Recognition of a DUF2262 domain by a minibinder

A surface that mixes nonpolar side chains with carboxylates poses a chemical dilemma, because covering the former is favorable while stripping water from the latter is costly. The site on this target, a DUF2262 domain-containing protein from an unclassified Janthinobacterium, was of that kind. Its strands displayed leucine and valine among acidic residues and histidine, with tryptophans in the adjoining loops.

The target sequence was: MTDTDTSHIDHIDERFGTLVMVPAMNSYAGTASWQDTVVDLHCSLDDASSLQHVLPVAHALWQDQTAWQDKLHTGVIGKLLELKNSTWLEEDEQPLSAADFSARMTLLSVTVYAGGGFDFLYHDGDLFWGHVIEVSGSLENGVTHADILG

The starting design was a 72-residue minibinder: EEVEVAIDPERAVELLSSGEERPRLELAGRSFTLRKSGAVLFLEEYDPDASDPEKRRRIYRADAEGRVLIRN

Predicted structure:
């Protein structure tokens, strides 16, 4: 047992409460409320030496969460709506509007990285037949990528 | 109804880092593909109730300790 590894000490954040160090994932983990939905929050140390380089990204997202919610949904629609309507419709299903698409998504977790990057993971509401929607980008560039897992 | 299974997060990260494209795990007599996105681990399983099984998979999210609730 090493008593000198301070990277395993939990962090108490004024916005997010307790963030628990998870060594296996090289991240701090907690929960937070995003637009009235409780979600998992992960602060990844993969590109950082400490939490202080990552946690401000989460604070920036949460401080402006209504604007980011709009950017996230607009970005997903721009990248995945046509895929849903061209390839993933059920035989008797009509093409979805942007509003129908957005209404099915449920946020599960947010991961943030040093440098301003983020990943948002959503339940797909059966848009893609039980897949997970992964949306990524950065504070600087907005939403830059969306895809389905699996 | 749900059943709890467990994965070892350190072992899972090792498997995903080894270059194996789609690591498989056997848990509770069922077969899963291990995936990771960000700091989140997932188990993917074939959905036996899907009308098109090749397009439908069940995806289960692991907690920080590696515990997963899967459908019976």
């Amino acid at each position: 047992m090493t008593d000198t590894d301070t990277s395993h000490i939990d962090h108490i954040d004024e916005r997010f409460g307790t963030l628990v160090m998870v060594p296996a994932m090289n991240s701090y983990a907690g929960t937070a409320s995003w637009q009235d939905t409780v979600v998992d929050l992960h602060c990844s140390l993969d590109d950082a030496s400490s939490l202080q380089h990552v946690l401000p990204v989460a604070h920036a997202l949460w401080q402006d969460q209504t604007a980011w919610q709009d950017k996230l949904h607009t970005g997903v629609i721009g990248k995945l709506l046509e895929l849903k309507n061209s390839t993933w419709l059920e035989e008797d299903e009509q093409p979805l509007s942007a509003a129908d698409f957005s209404a099915r998504m449920t946020l599960l977790s947010v991961t943030v990285y040093a440098g301003g990057g983020f990943d948002f993971l959503y339940h797909d509401g059966d848009l893609f037949w039980g897949h997970v929607i992964e949306v990524s980008g950065s504070l600087e560039n907005g939403v830059t990528h969306a895809d389905i897992l699996g | 109804e749900e059943v709890e299974v467990a994965i070892d997060p350190e072992r899972a990260v090792e498997l995903l880092s080894s270059g194996e494209e789609r690591p498989r795990l056997e848990l509770a007599g069922r077969s899963f593909t291990l995936r990771k996105s960000g700091a989140v681990l997932f188990l993917e399983e074939y959905d036996p109730d899907a009308s098109d099984p090749e397009k439908r998979r069940r995806i289960y999210r692991a907690d920080a300790e590696g515990r997963v609730l899967i459908r019976n």

All structures and outcomes described here are predictions from a structural model and have not been verified by experiment.

The first mutant, Glu44Asp, shortened a binder strand residue that only grazed the target's Leu149 and Gly150. Predicted affinity, with the starting design as reference, decreased. The mutant could not be placed reliably on the target, and such slight original contacts did not explain the loss.

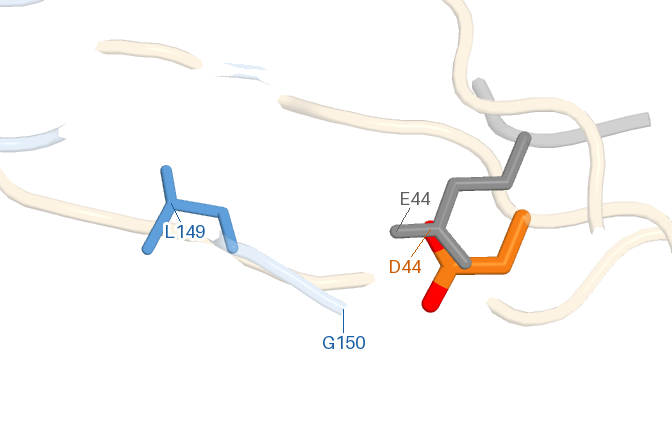
Glu44Asp near the target's Leu149 and Gly150, with the old side chain in gray, the new one in orange and target residues in blue. Here and below, any dashes link polar atoms that lie close in one sampled model; some don't hold up in repeat predictions, and the text doesn't count them.

Lys55Trp replaced a loop lysine that lay against the target's Trp129. Carrying this edit, the binder was predicted to be weaker than the starting design. No dependable bound arrangement emerged. A flexible, positively charged side chain may have suited the target's indole ring better than a second bulky ring did.

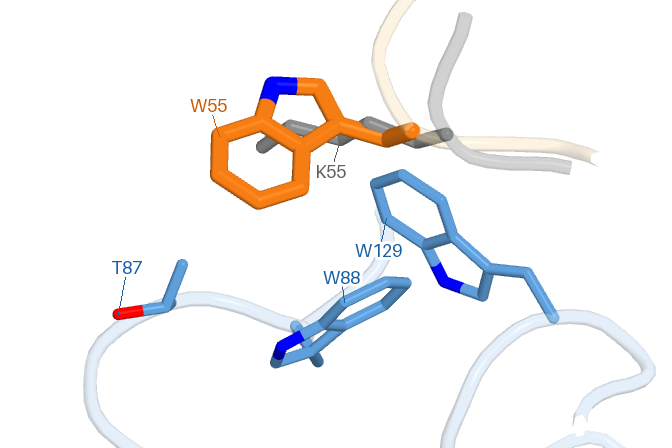
Lys55Trp beside the target's Thr87, Trp88 and Trp129.

Gly38Val added a side chain where a binder loop brushed the target's Thr111, Tyr113 and Asp119. Following the edit, modelled binding was greatly reduced, and the binder's position became uncertain. Valine possibly lacked room there, or the loop needed a backbone conformation that only glycine adopts easily.

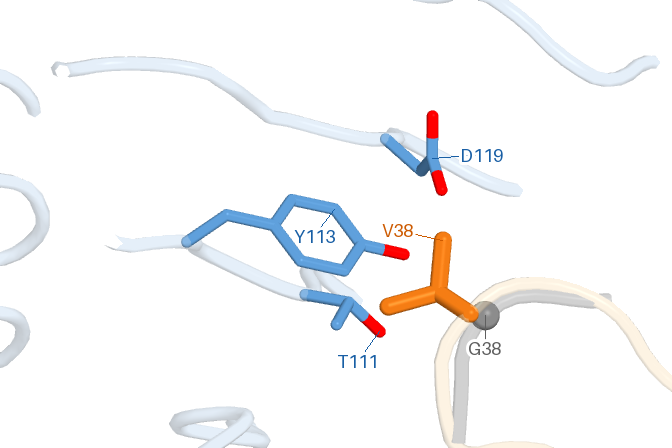
Gly38Val, laid onto the earlier design's pose, with the target's Thr111, Tyr113 and Asp119.

Val40Met lengthened a strand residue that rested on the target's His42 and Leu121. In terms of predicted binding, the mutant was severely impaired. It gave no trustworthy complex, but a plausible reading was that compact valine fitted a space that the longer methionine overfilled.

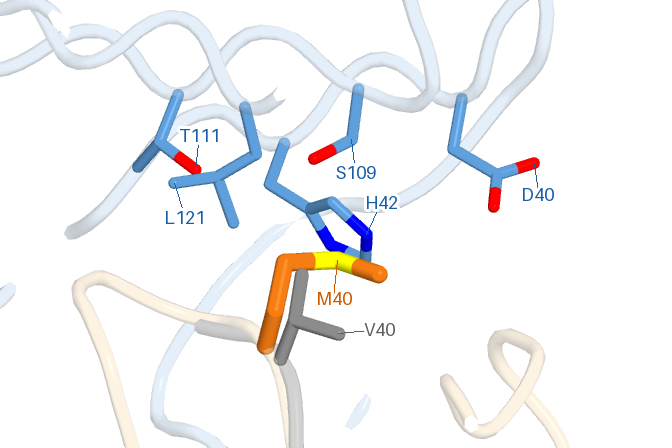
Val40Met among the target's Asp40, His42, Ser109, Thr111 and Leu121.

Arg56His altered a loop residue that formed a salt bridge with the target's Glu90 and leaned on its Trp129. When binding was computed, the edit hurt it. The new contacts could not be established, although histidine, being shorter and mostly uncharged, was unlikely to sustain the salt bridge.

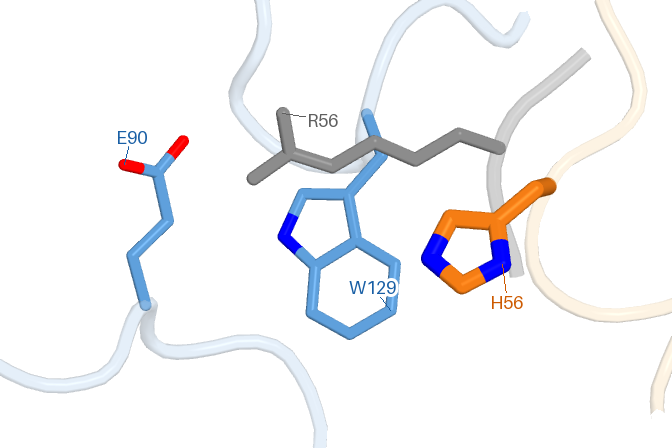
Arg56His with the target's Glu90 and Trp129.

Glu10Asp/Glu44Lys/Ile59Phe changed one helix position and two strand positions. The binder's Glu10 had touched the target's Ala24, Glu44 had skimmed Leu149 and Gly150, and Ile59 had sat against Val132. The result was likely a far poorer binder than the starting design, with no well-defined placement. Crowding by phenylalanine or the charge reversal could have contributed, but no single edit could be blamed.

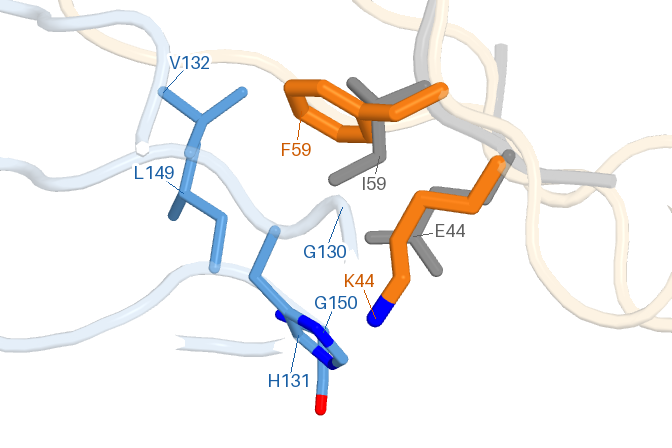
Ile59Phe and Glu44Lys, laid onto the earlier design's pose, near the target's Val132, Leu149 and Gly150.

Ser37Val replaced a strand serine that was hydrogen-bonded to the target's Glu134. Expected affinity fell relative to the starting design, and the bound geometry was unresolved. Valine has no hydroxyl, so the edit probably left the carboxylate facing a nonpolar group where it had had a partner.

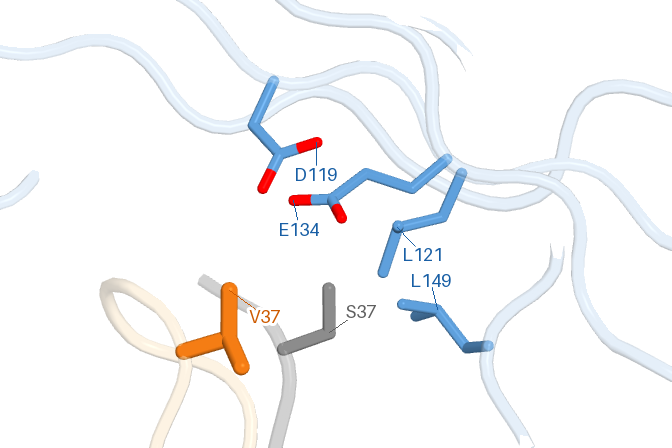
Ser37Val with the target's Asp119, Leu121, Glu134 and Leu149.

Phe42Thr changed a strand residue whose ring covered the target's Leu121, Val132 and Leu149. With threonine there, the binder was predicted to be much weaker, and it found no convincing seat on the target. A small, partly polar side chain was presumably poor cover for this hydrophobic patch.

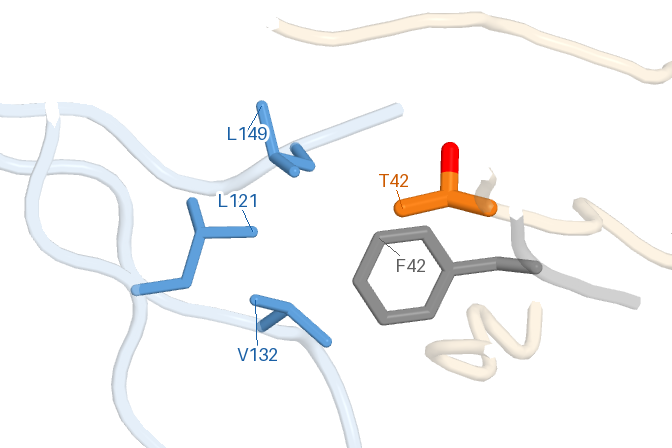
Phe42Thr facing the target's Leu121, Val132 and Leu149.

Ala39Thr enlarged a loop residue that nestled against the target's His42. After this edit, computed binding was sharply reduced, and no reliable contacts could be read. As at the neighboring binder position 38, the loop seemed intolerant of a branched side chain. The starting design remained the best design so far.

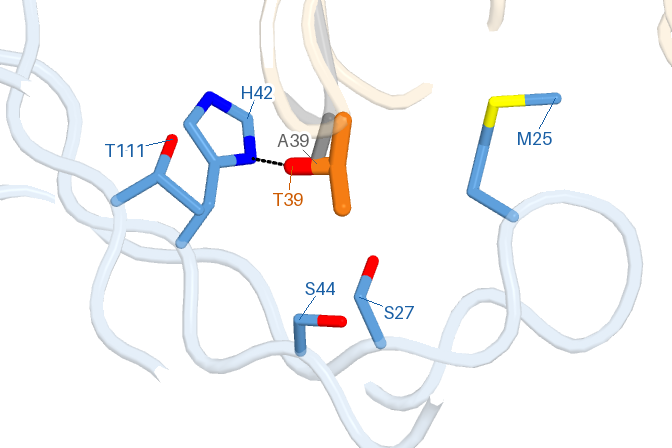
Ala39Thr among the target's Met25, Ser27, His42, Ser44 and Thr111.

Phe42Leu replaced the ring over the target's Leu121, Val132 and Leu149 with an aliphatic side chain. In predicted binding, this mutant was improved, and it became the best design so far. Leucine made only light contact with Leu121 and Leu149, so the contacts did not explain the gain. Taken with the threonine result, it suggested that the position needed a substantial nonpolar group but accommodated leucine more easily than a rigid ring.

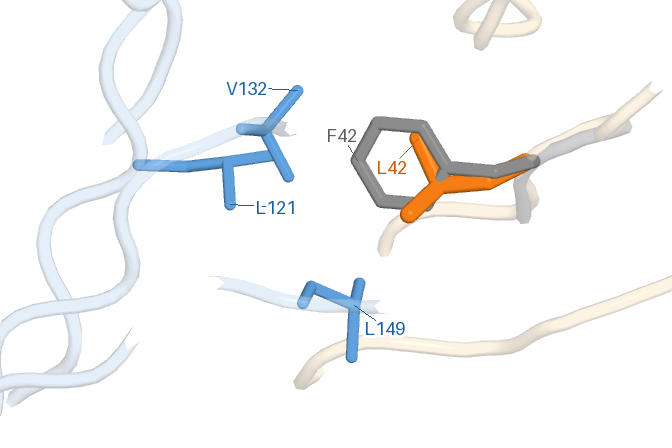
Phe42Leu facing the target's Leu121, Val132 and Leu149.

Lys36Met/Lys55Glu/Ile59Val was made on that new background, where the binder's Lys36 lay on the target's Met25, Lys55 on Trp88 and Trp129, and Ile59 on Val132. Together the edits hurt modelled binding badly and left the complex ill-defined. Removing two positive charges and adding a negative one may have been costly against an acidic site, though this could not be separated from the trimming of position 59.

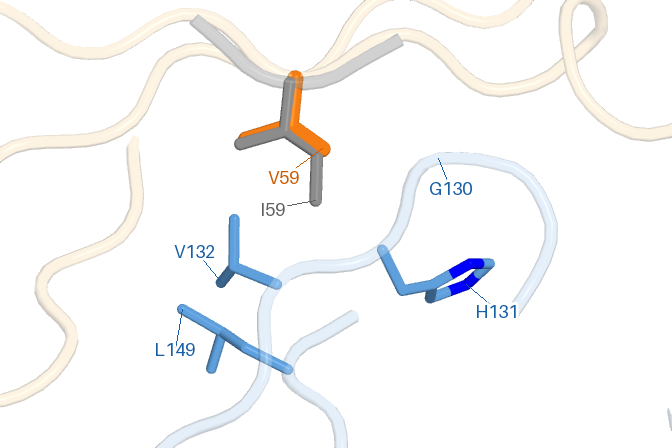
Ile59Val, laid onto the earlier design's pose, with the target's Gly130, His131, Val132 and Leu149.

Val40Gly removed the side chain that met the target's Leu121. This was expected to be a far poorer binder than the best design so far, and its orientation on the target was unclear. Glycine offers no side-chain packing and tends to destabilize strands. Since methionine had also fared badly, the position appeared to favor the size and shape of valine.

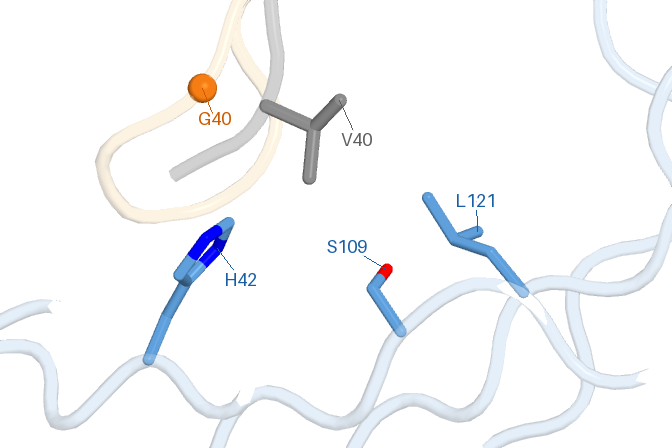
Val40Gly with the target's His42, Ser109 and Leu121.

Arg61Tyr exchanged a strand arginine that formed a salt bridge with the target's Asp40 and touched its Leu108. Predicted affinity increased over the best design so far, and the edit was carried forward with Phe42Leu. Tyrosine hydrogen-bonded to the target's Asp40 and His42 while lying against Asp40, Leu108 and Ser109. Elsewhere, the binder's Arg58 gained a hydrogen bond to the backbone of the target's Trp129, Ile59 paired its backbone with that of Gly130, and Arg71 formed a salt bridge with Asp126, although Arg56 lost its packing against Trp129. A ring tipped with a hydroxyl apparently served this mixed patch better than a charge did, and may have let the whole strand settle closer.

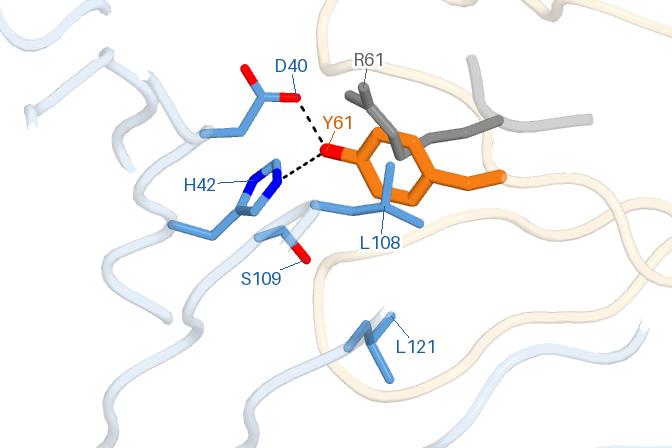
Arg61Tyr among the target's Asp40, His42, Leu108, Ser109 and Leu121.

Ala64Glu put a carboxylate on a loop residue in glancing contact with the target's Val22, Ala29 and His42. Carrying it, the binder was predicted to be much weaker than the best design so far. The glutamate reached Ala29 but also came close to the target's Asp40, and the binder's Arg57 lost contact with the target's Gly150. Repulsion between the two acids was the likely cause.

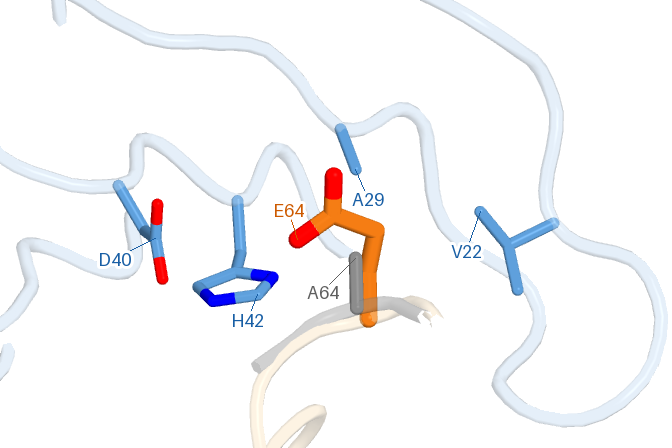
Ala64Glu near the target's Val22, Ala29, Asp40 and His42.

Ala64Pro replaced the same lightly engaged alanine with a cyclic residue. Following this edit, modelled binding was enhanced, and the proline was retained. It fitted against the target's Ala29, Asp40 and His42, probably adding contact without charge and perhaps stiffening the loop. The binder's Arg57 again lost its packing against the target's Gly150, so that loss was unlikely to explain the glutamate result.

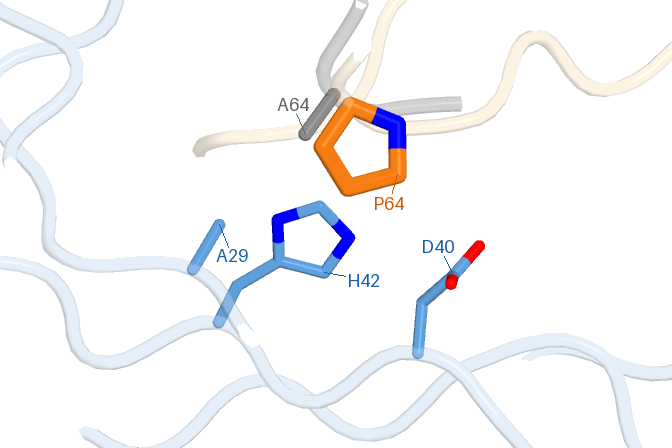
Ala64Pro near the target's Ala29, Asp40 and His42.

Lys55Arg altered a lysine that by then hydrogen-bonded to the backbone of the target's Thr87 and lay along Trp88 and Trp129. In computed binding, the mutant was essentially unchanged, and lysine was kept. Arginine still contacted Trp129 but traded the Thr87 and Trp88 contacts for a salt bridge with the target's Glu90, seemingly an even exchange.

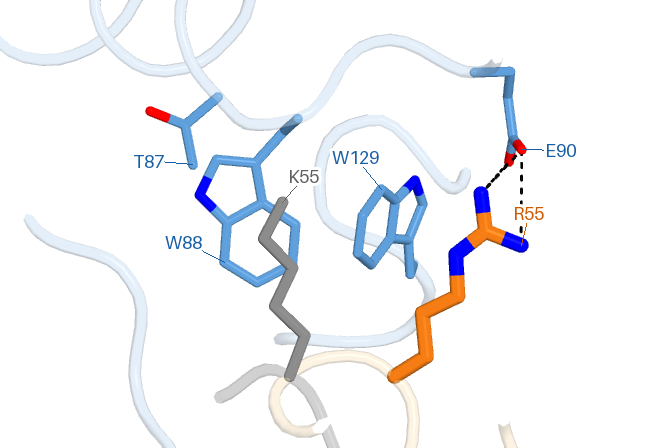
Lys55Arg with the target's Thr87, Trp88, Glu90 and Trp129.

Val40Phe/Lys55Arg/Asp63Glu combined that edit with two others. The binder's Val40 had rested on the target's His42 and Leu121, Lys55 had engaged Thr87 and both tryptophans, and Asp63 had scarcely reached Asp40. The combination hurt predicted binding and was not kept. Phenylalanine met the target's Thr111, Asp119 and Leu121 but no longer His42, arginine retained only Trp129, and glutamate brought its charge close to Asp40. The binder's Ala39 and Tyr61 gained contacts with the target's Thr111 and Leu121, respectively. Because Lys55Arg alone had been neutral, the added bulk at position 40 or repulsion at position 63 was the more probable cause.

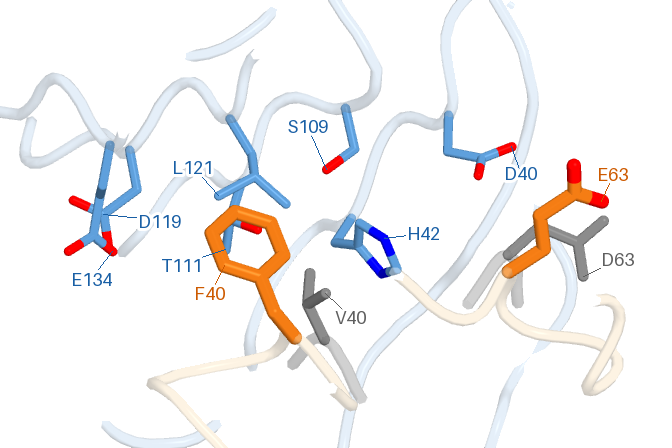
Val40Phe and Asp63Glu with target residues including Asp40, His42, Thr111, Asp119 and Leu121.

Arg35Gln/Glu44Thr/Ile59Thr placed neutral polar residues on three strands. The binder's Arg35 had grazed the target's Leu149 and Gly150, and Glu44 had no persistent contact. Its Ile59 had bonded backbone to backbone with the target's Gly130 while touching His131, Val132, Leu149 and Gly150. This mutant was predicted to be a better binder than the best design so far, and all three edits were kept. Gln35 and Thr44 only brushed the target's Gly150, while Thr59 preserved the backbone bond and the packing against Val132 and Gly150. The binder's Arg22 gained a hydrogen bond to the Gly150 backbone, its Leu42 and Arg58 settled against the target's Leu149 and Gly130, and its Arg71 lost the salt bridge with Asp126. Smaller, uncharged side chains may have made room for the end of the target chain, but no edit could be credited individually.

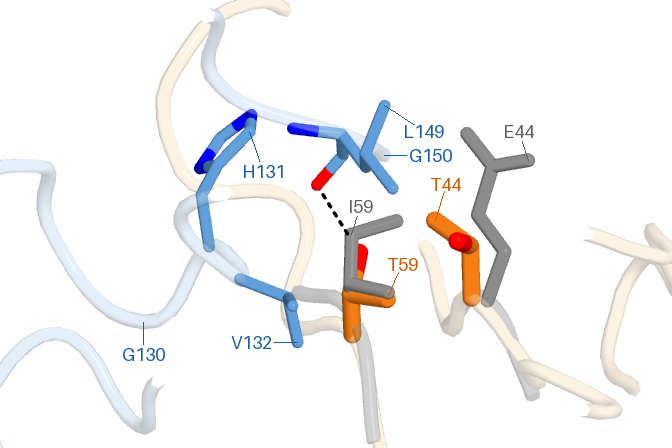
Ile59Thr and Glu44Thr with the target's Gly130, His131, Val132, Leu149 and Gly150.

That mutant was the best design overall. It carried Arg35Gln/Phe42Leu/Glu44Thr/Ile59Thr/Arg61Tyr/Ala64Pro, had a confidently modelled interface, and was predicted to bind far better than the starting design.

Its sequence was: EEVEVAIDPERAVELLSSGEERPRLELAGRSFTLQKSGAVLLLTEYDPDASDPEKRRRTYYADPEGRVLIRN

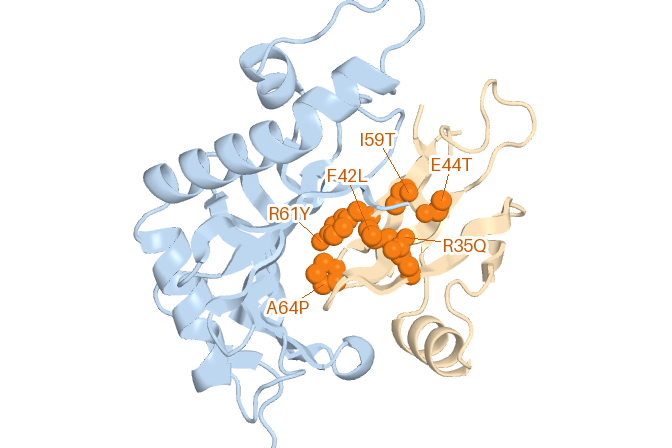
The whole final complex, with the target in pale blue, the binder in pale orange and the side chains that differ from the start as orange spheres.

Against the target's strands, the predictions favored a closely fitted run of binder residues: a hydroxyl at position 37 for the target's Glu134, glycine and alanine at 38 and 39, valine at 40 against His42 and Leu121, and leucine at 42 against Leu149. Around the target's Asp40 and His42, they favored uncharged rings, with tyrosine at binder position 61 supplying both hydrogen bonds and packing, and proline at 64 adding close contact.

Near the target's Trp88, Glu90 and Trp129, the predictions favored long, positive side chains, namely lysine or arginine at binder position 55 and arginine at 56. The best designs also paired the backbone of position 59 with the target's Gly130, and neutral polar residues at 35, 44 and 59 were favored as a set. The changes predicted to be worth avoiding were branched side chains at 38 and 39, loss of the hydroxyl at 37, a longer or absent side chain at 40, a small polar one at 42, aspartate at 44, aromatic replacements at 55 and 56, and a carboxylate brought close to the target's Asp40.